The target was a DUF5615 domain-containing protein from Cyanophyceae.

Target sequence: MSSLFISLYLDEDVNVLIAEVLKARGFDAITARDAGQLHATDAEQFAYAVSQARTLITHNRIDFEELVQMYFDSSQMHYGVIFAVRRSPQEIAKRLLVILNQVTADKMQNQVRYI

Starting minibinder sequence: SEEMDELTESLLEQFERKVERVVKQYEKRNDDDDDDDDDLLGFDEDELKDFMKSRGKLLVRELIENGREEDAEDALEQAKAFVKRKLEAMRRRR

The two are predicted to dock like this:
Amino acid sequence: MSSLFISLYLDEDVNVLIAEVLKARGFDAITARDAGQLHATDAEQFAYAVSQARTLITHNRIDFEELVQMYFDSSQMHYGVIFAVRRSPQEIAKRLLVILNQVTADKMQNQVRYI
Amino acid sequence: SEEMDELTESLLEQFERKVERVVKQYEKRNDDDDDDDDDLLGFDEDELKDFMKSRGKLLVRELIENGREEDAEDALEQAKAFVKRKLEAMRRRR
Repeated sequence: MSSLFISLYLDEDVNVLIAEVLKARGFDAITARDAGQLHATDAEQFAYAVSQARTLITHNRIDFEELVQMYFDSSQMHYGVIFAVRRSPQEIAKRLLVILNQVTADKMQNQVRYI
Repeated sequence: SEEMDELTESLLEQFERKVERVVKQYEKRNDDDDDDDDDLLGFDEDELKDFMKSRGKLLVRELIENGREEDAEDALEQAKAFVKRKLEAMRRRR
């Protein structure tokens, strides 16, 4: 079934204020704390986000690009990854809202974006 | 006698649920007597209307990209009517 709105998962290193800004605008965003993933490995967090049909937000480009490649090599789908440069929570939320307002969940499948 | 495709109906329902959620969040922030209306969590009615327009455009684009262009005009019209009803109801409660 096609999905119009992106749902997000923010890994442990992403400031929780960002999730609060997105939720205040009606978007579905959860954090590693919300999901009980505070001590999960990157692979476990990625698998969790996939199990929940969520786009993963992270600062950890190297480790998650490797996971994205492994999923591609094994023909496994994911629901997208957004790599964020470390910026103020305000600036990251602004850049995320641009994506959330312009890209449907279907268009994030197996995609990588950089902000 | 006009029936909408299942995909079109599903996308409209997703749009309508999102509108209800955003209006609820807006009312929650507007019912607060906090003078920090420019904080990161607050947004005004202009931003709310811009959100609705942006999501309406996404609805139409998704319909077109999934081969349902023939539904786009009617779906957008229904979406706009839904938004109008929700905004009017919100203003009456205020």

All structures and effects on binding described here were computed rather than measured, and are best read as plausible estimates.

## Design 1: Phe43 to Ser

The Phe43 to Ser variant showed far poorer predicted binding than the starting binder, which served as the first template (the best design so far). In the binder's loop, Phe43 had rested against target Arg25. Serine probably offered too little surface to cover that long side chain, and no reliable complex was modelled.

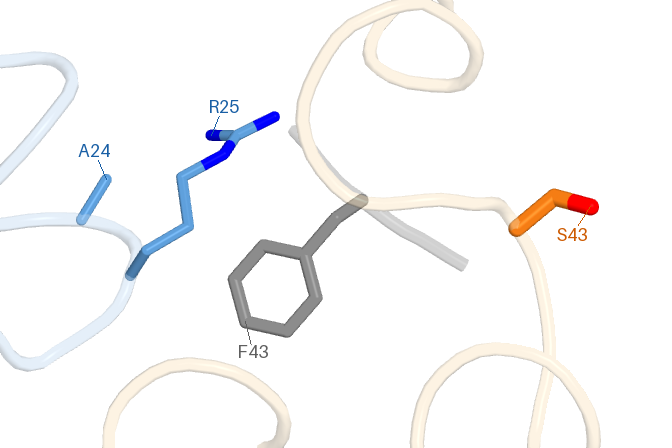
Phe43 to Ser, overlaid on the template's pose near target Ala24 and Arg25, with the old side chain gray, the new one orange and target residues blue. Only one of the repeated predictions is pictured each time, with dashes for its possible hydrogen bonds; the text counts only contacts that most of the models share.

## Design 2: Arg61 to Ile

Following mutation of Arg61 to Ile, the binder was predicted to bind much more weakly. From helix 2, Arg61 had hydrogen bonded to the backbone of target Gln102. Isoleucine's side chain cannot donate such a bond, which may explain why the binder's placement became uncertain.

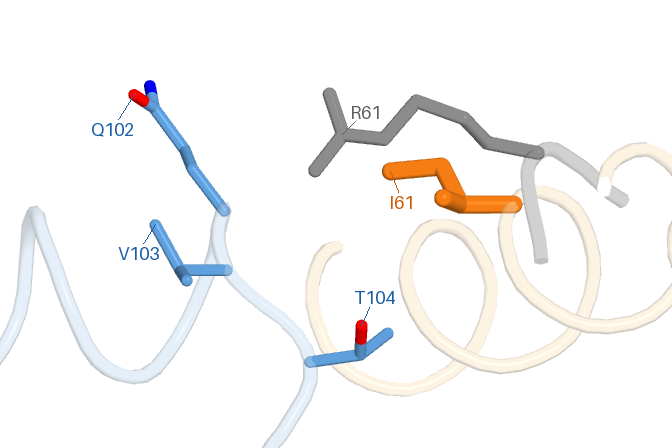
Arg61 to Ile beside target Gln102, Val103 and Thr104.

## Design 3: Asn66 to Ser

Mutating Asn66 to Ser likely disfavored complex formation, and strongly so. This helix 2 residue had only grazed target Ser2, yet the variant had no convincing docked position. So slight a contact did not explain the loss.

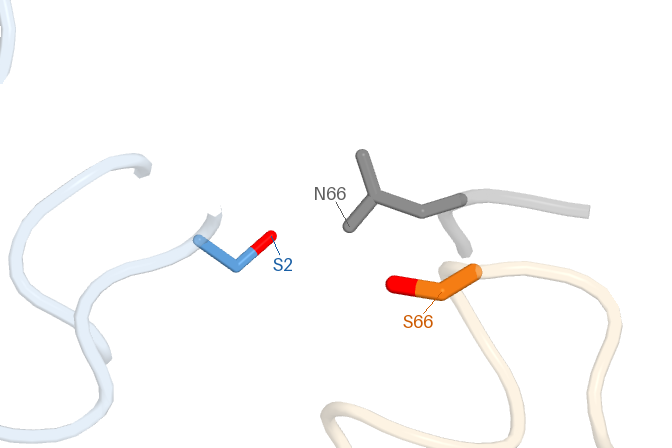
Asn66 to Ser beside target Ser2.

## Design 4: Ser10 to Trp

The binder carrying Ser10 to Trp greatly underperformed the template in predicted binding. Ser10, in helix 1, had brushed target Met1 and Ser2. The bulky indole may have crowded the target's N-terminus, although no dependable model emerged to show this.

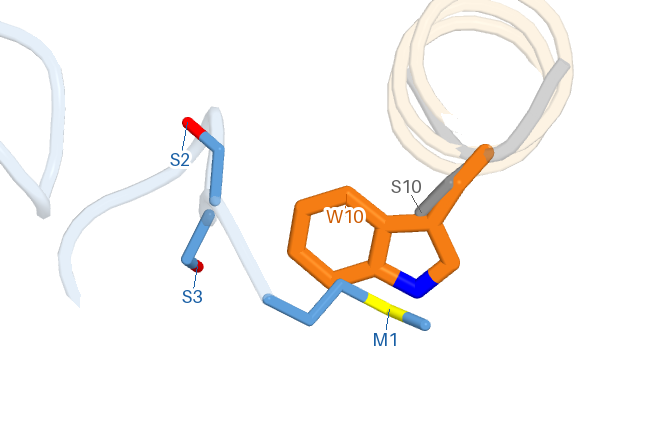
Ser10 to Trp, overlaid on the template's pose near target Met1, Ser2 and Ser3.

## Design 5: Phe51 to Leu and Glu65 to Tyr

With Phe51 to Leu and Glu65 to Tyr, predicted binding was much tighter than the template's. Both lay in helix 2. Phe51 had made marginal contact with target Arg25 and Asn101, whereas the smaller, more flexible leucine settled against Arg25. Tyr65 replaced a salt bridge to target Lys107 with packing, plausibly because an aromatic ring suits lysine's hydrocarbon stem.

Elsewhere, binder Val22 and Leu58 gained contact with target Arg25 and Phe5, respectively. Binder Lys18 stopped packing on target Gly26, binder Arg55 left target Phe27, and binder Glu62 lost its hydrogen bond to target Ser2. Neither mutation could be credited alone, and the pair entered the template.

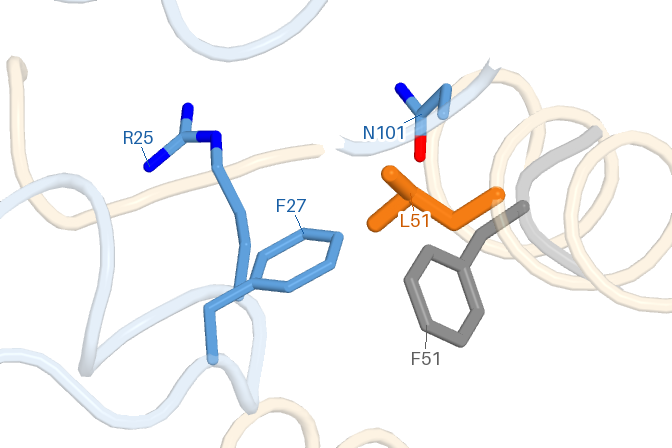
Phe51 to Leu beside target Arg25, Phe27 and Asn101.

## Design 6: Phe15 to Val

With Phe15 to Val introduced, predicted affinity fell sharply. Phe15, in helix 1, had only skimmed target Leu4 and Phe5, too little to explain why no clear binding arrangement remained. The ring may instead have supported the binder's own fold.

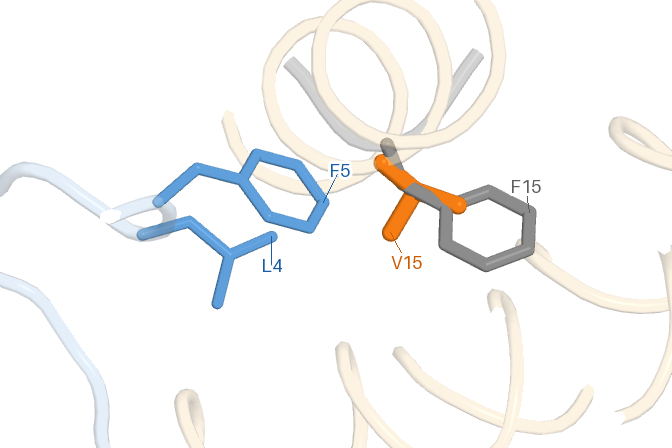
Phe15 to Val, overlaid on the template's pose near target Leu4 and Phe5.

## Design 7: Gly42 to Gln and Phe43 to Asp

The variant combining Gly42 to Gln and Phe43 to Asp showed far poorer predicted binding. Gly42 had hydrogen bonded to target Arg25 through its backbone, and Phe43 had lain against the same residue. Although aspartate complements arginine's charge, no reliable complex formed in the model. Losing the ring was a plausible cause, as in design 1, but glutamine may also have restricted the loop.

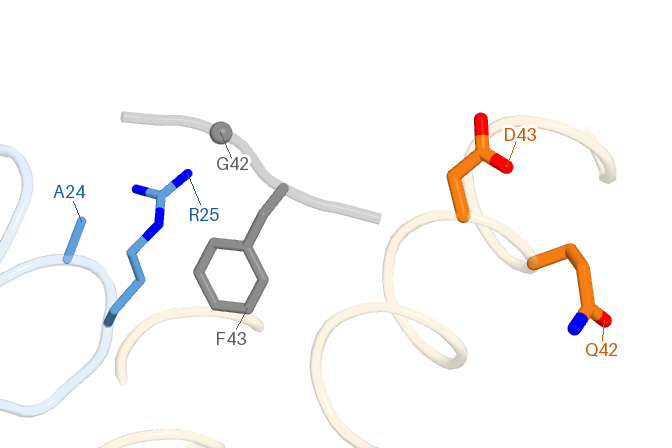
Gly42 to Gln and Phe43 to Asp, overlaid on the template's pose near target Ala24 and Arg25.

## Design 8: Phe43 to Tyr

Following mutation of Phe43 to Tyr, the binder was predicted to bind more strongly. Tyrosine preserved the contact with target Arg25, and also packed against target Ala24 and hydrogen bonded to its backbone. Binder Arg55 regained target Phe27, while binder Val22 drew back from Arg25. Together with the serine and aspartate variants, this suggested that the site favored a ring, with the hydroxyl adding a polar anchor. Tyr43 was carried forward.

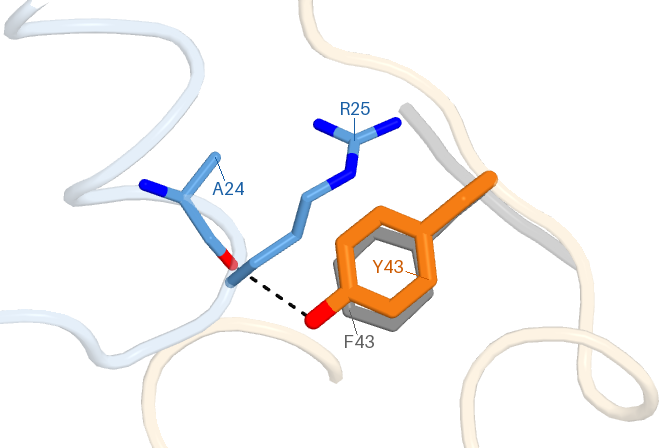
Phe43 to Tyr beside target Ala24 and Arg25.

## Design 9: Glu62 to Arg

Mutating Glu62 to Arg was predicted to disfavor complex formation strongly. In helix 2, Glu62 had contacted target Leu4, Thr104 and Asp106 and hydrogen bonded to Thr104. Reversing its charge could have relieved repulsion from Asp106, but the binder's position became uncertain. The glutamate's fit and hydrogen bond apparently mattered more than the nearby like charge.

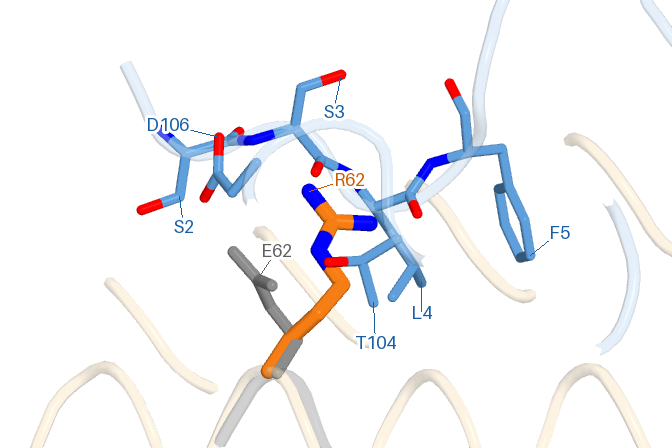
Glu62 to Arg, overlaid on the template's pose near target Leu4, Thr104 and Asp106.

## Design 10: Val22 to Ile

The binder carrying Val22 to Ile outperformed the template in predicted binding. Both side chains, in helix 1, made only glancing contact with target Arg25 and Gly26, and the differences arose in helix 2. Binder Arg55 exchanged a hydrogen bond to the target's Arg25 backbone for bonds to target Asn101 and the Leu100 backbone, while binder Leu59 came to rest on target Leu4. The extra carbon may have acted indirectly, by adjusting how the helices packed. This design became the template.

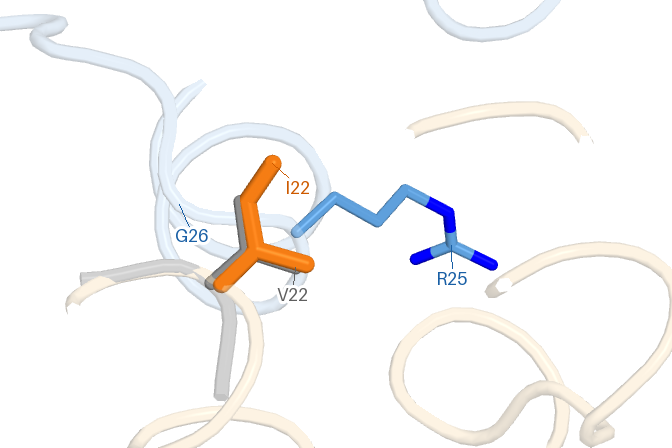
Val22 to Ile beside target Arg25 and Gly26.

## Design 11: Arg21 to Lys and Gln25 to Glu

With Arg21 to Lys and Gln25 to Glu, binding was probably indistinguishable from the template's. In helix 1, Lys21 still lay against target Gly26, and Glu25 against target Ala24. Side chains of similar reach seemed sufficient for these contacts. The pair was not retained.

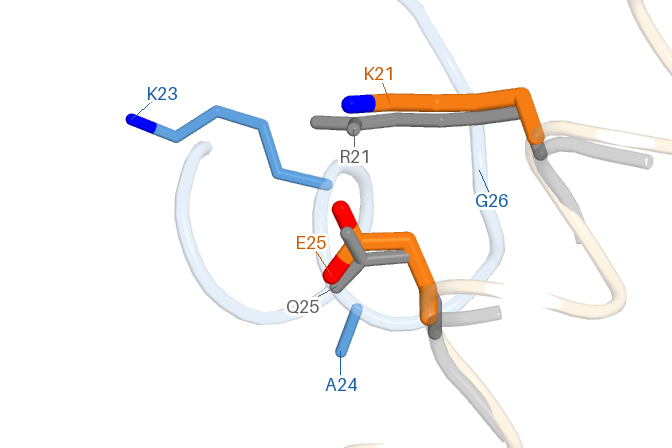
Arg21 to Lys and Gln25 to Glu beside target Lys23, Ala24 and Gly26.

## Design 12: Ala89 to Glu

With Ala89 to Glu introduced, predicted affinity held about steady. Neither residue at this helix 3 position made lasting contact with the target, which probably explained the tolerance. Binder Arg29 newly touched target Ala24 without evident benefit, and the template was kept.

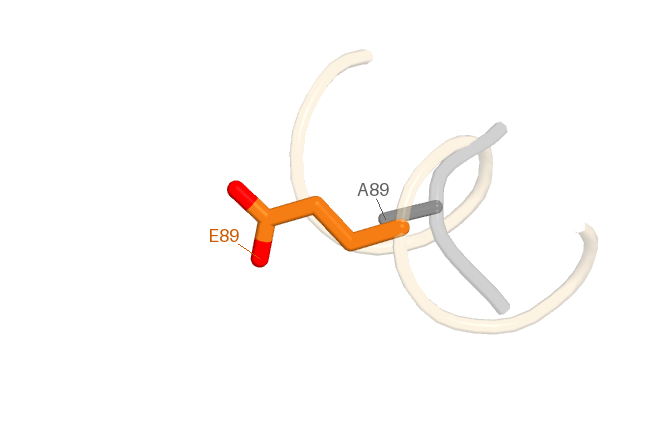
Ala89 to Glu, with no target residue close enough to be drawn.

## Design 13: Leu41 to Glu and Glu62 to Arg

The variant combining Leu41 to Glu and Glu62 to Arg showed far poorer predicted binding, with no dependable docked structure. In the loop, Leu41 had covered target Glu20, Val21 and Ala24, where a carboxylate would presumably meet both nonpolar surface and like charge. However, Arg62 alone had been highly detrimental in design 9, so the effect of Glu41 could not be separated.

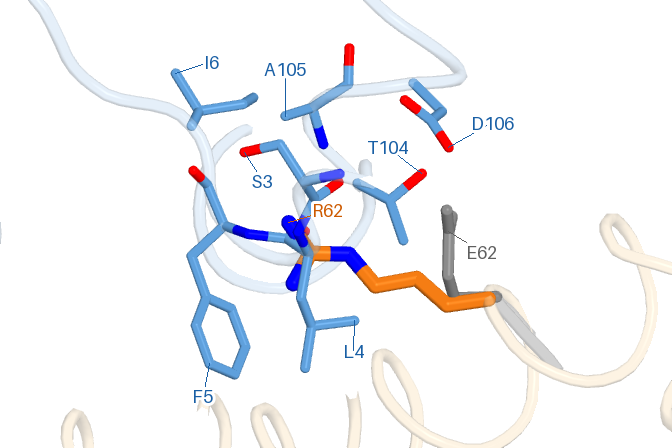
Glu62 to Arg, overlaid on the template's pose near target Leu4, Thr104 and Asp106.

## Design 14: Gln25 to Glu

Following mutation of Gln25 to Glu alone, the binder was predicted to bind about as strongly as before. Glutamate kept the contact with target Ala24, which binder Arg29 also reached. Binder Leu40 lost contact with target Val21, and its backbone hydrogen bond to target Arg25 passed to binder Leu41. As in design 11, the added charge seemed unimportant, and it was not carried forward.

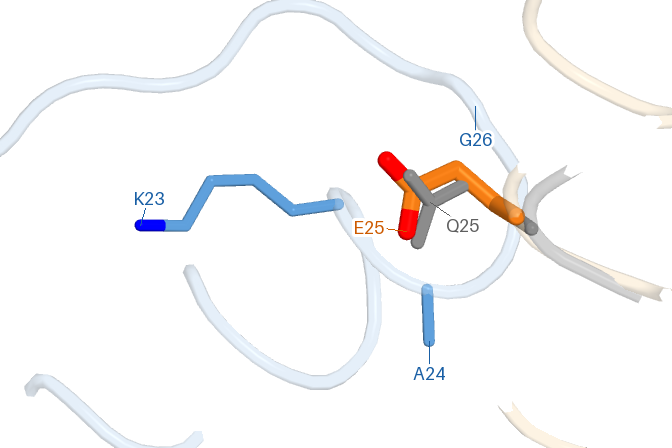
Gln25 to Glu beside target Lys23, Ala24 and Gly26.

## Design 15: Leu58 to Val and Leu59 to Ile

Mutating Leu58 to Val and Leu59 to Ile was predicted to disfavor complex formation strongly. Leu58 had nestled against target Phe5 and the stretch from Asn101 to Thr104, while Leu59 had met target Leu4. No convincing complex remained. Valine has less reach, and both replacements are beta-branched and less suited to a helix, so either mutation could have been responsible.

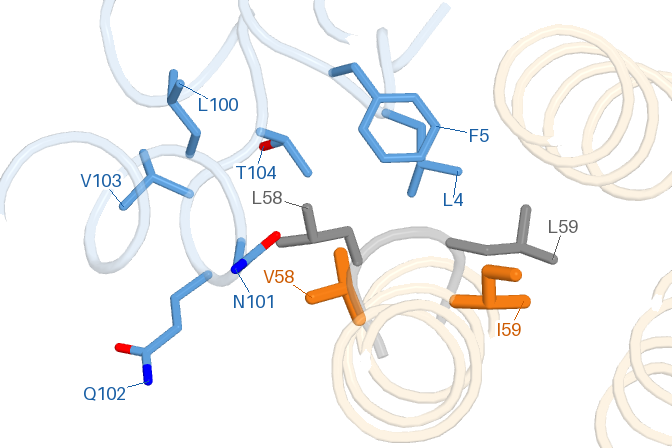
Leu58 to Val and Leu59 to Ile beside target Leu4, Phe5 and Leu100 to Thr104.

## Design 16: Glu62 to Arg

The binder carrying Glu62 to Arg alone greatly underperformed the current template in predicted binding. Glu62 had still hydrogen bonded to target Thr104 and touched target Leu4 and Asp106. With arginine the placement was again uncertain, supporting the inference from design 9 that a longer, cationic side chain fitted poorly here.

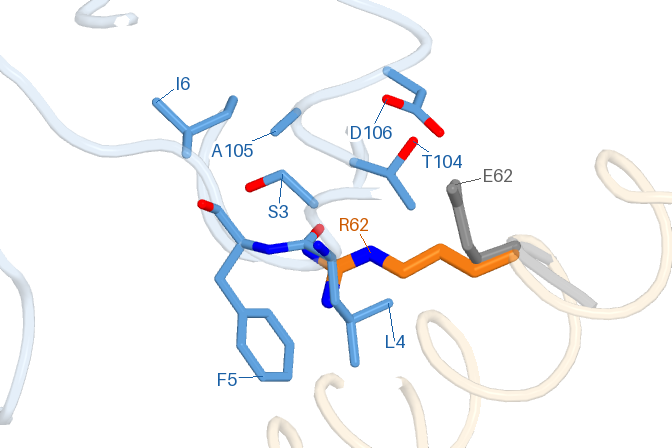
Glu62 to Arg, overlaid on the template's pose near target Leu4, Thr104 and Asp106.

## The final binder and the target's preferences

Design 10 was the best overall, carrying Val22 to Ile, Phe43 to Tyr, Phe51 to Leu and Glu65 to Tyr. Its interface was modelled with confidence, and its predicted binding far exceeded that of the starting binder.

Final sequence: SEEMDELTESLLEQFERKVERIVKQYEKRNDDDDDDDDDLLGYDEDELKDLMKSRGKLLVRELIYNGREEDAEDALEQAKAFVKRKLEAMRRRR

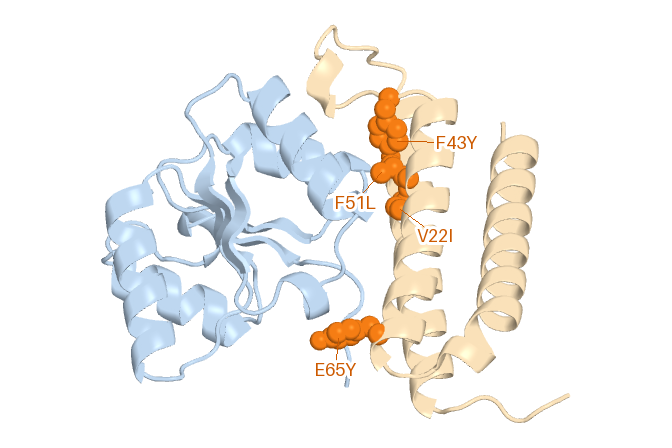
The final complex, with the target pale blue, the binder pale orange and side chains differing from the start as orange spheres.

The predictions favored a binder that surrounded target Arg25, using an aromatic ring at position 43 (preferably tyrosine), a salt bridge from Glu47 and backbone hydrogen bonds from the loop. Beside these, binder Leu40 and Leu41 covered the target helix around Val21. In helix 1, Gln14 and Lys18 hydrogen bonded to the target's backbone, although neither was varied.

Along helix 2, the predictions favored leucines at 58 and 59 against target Phe5 and Leu4, arginines at 55 and 61 to reach the target backbone at Leu100 and Gln102, and glutamate at 62 for target Thr104. Leu51 and Tyr65 were favored as a pair, and Ile22 appeared to help indirectly.

Binder positions 21, 25 and 89 tolerated the substitutions tried. The predictions argued against losing the ring at 15 or 43, tryptophan at 10, isoleucine at 61, serine at 66, beta-branched residues at 58 and 59 together, and arginine at 62, despite the negative charge of nearby target Asp106.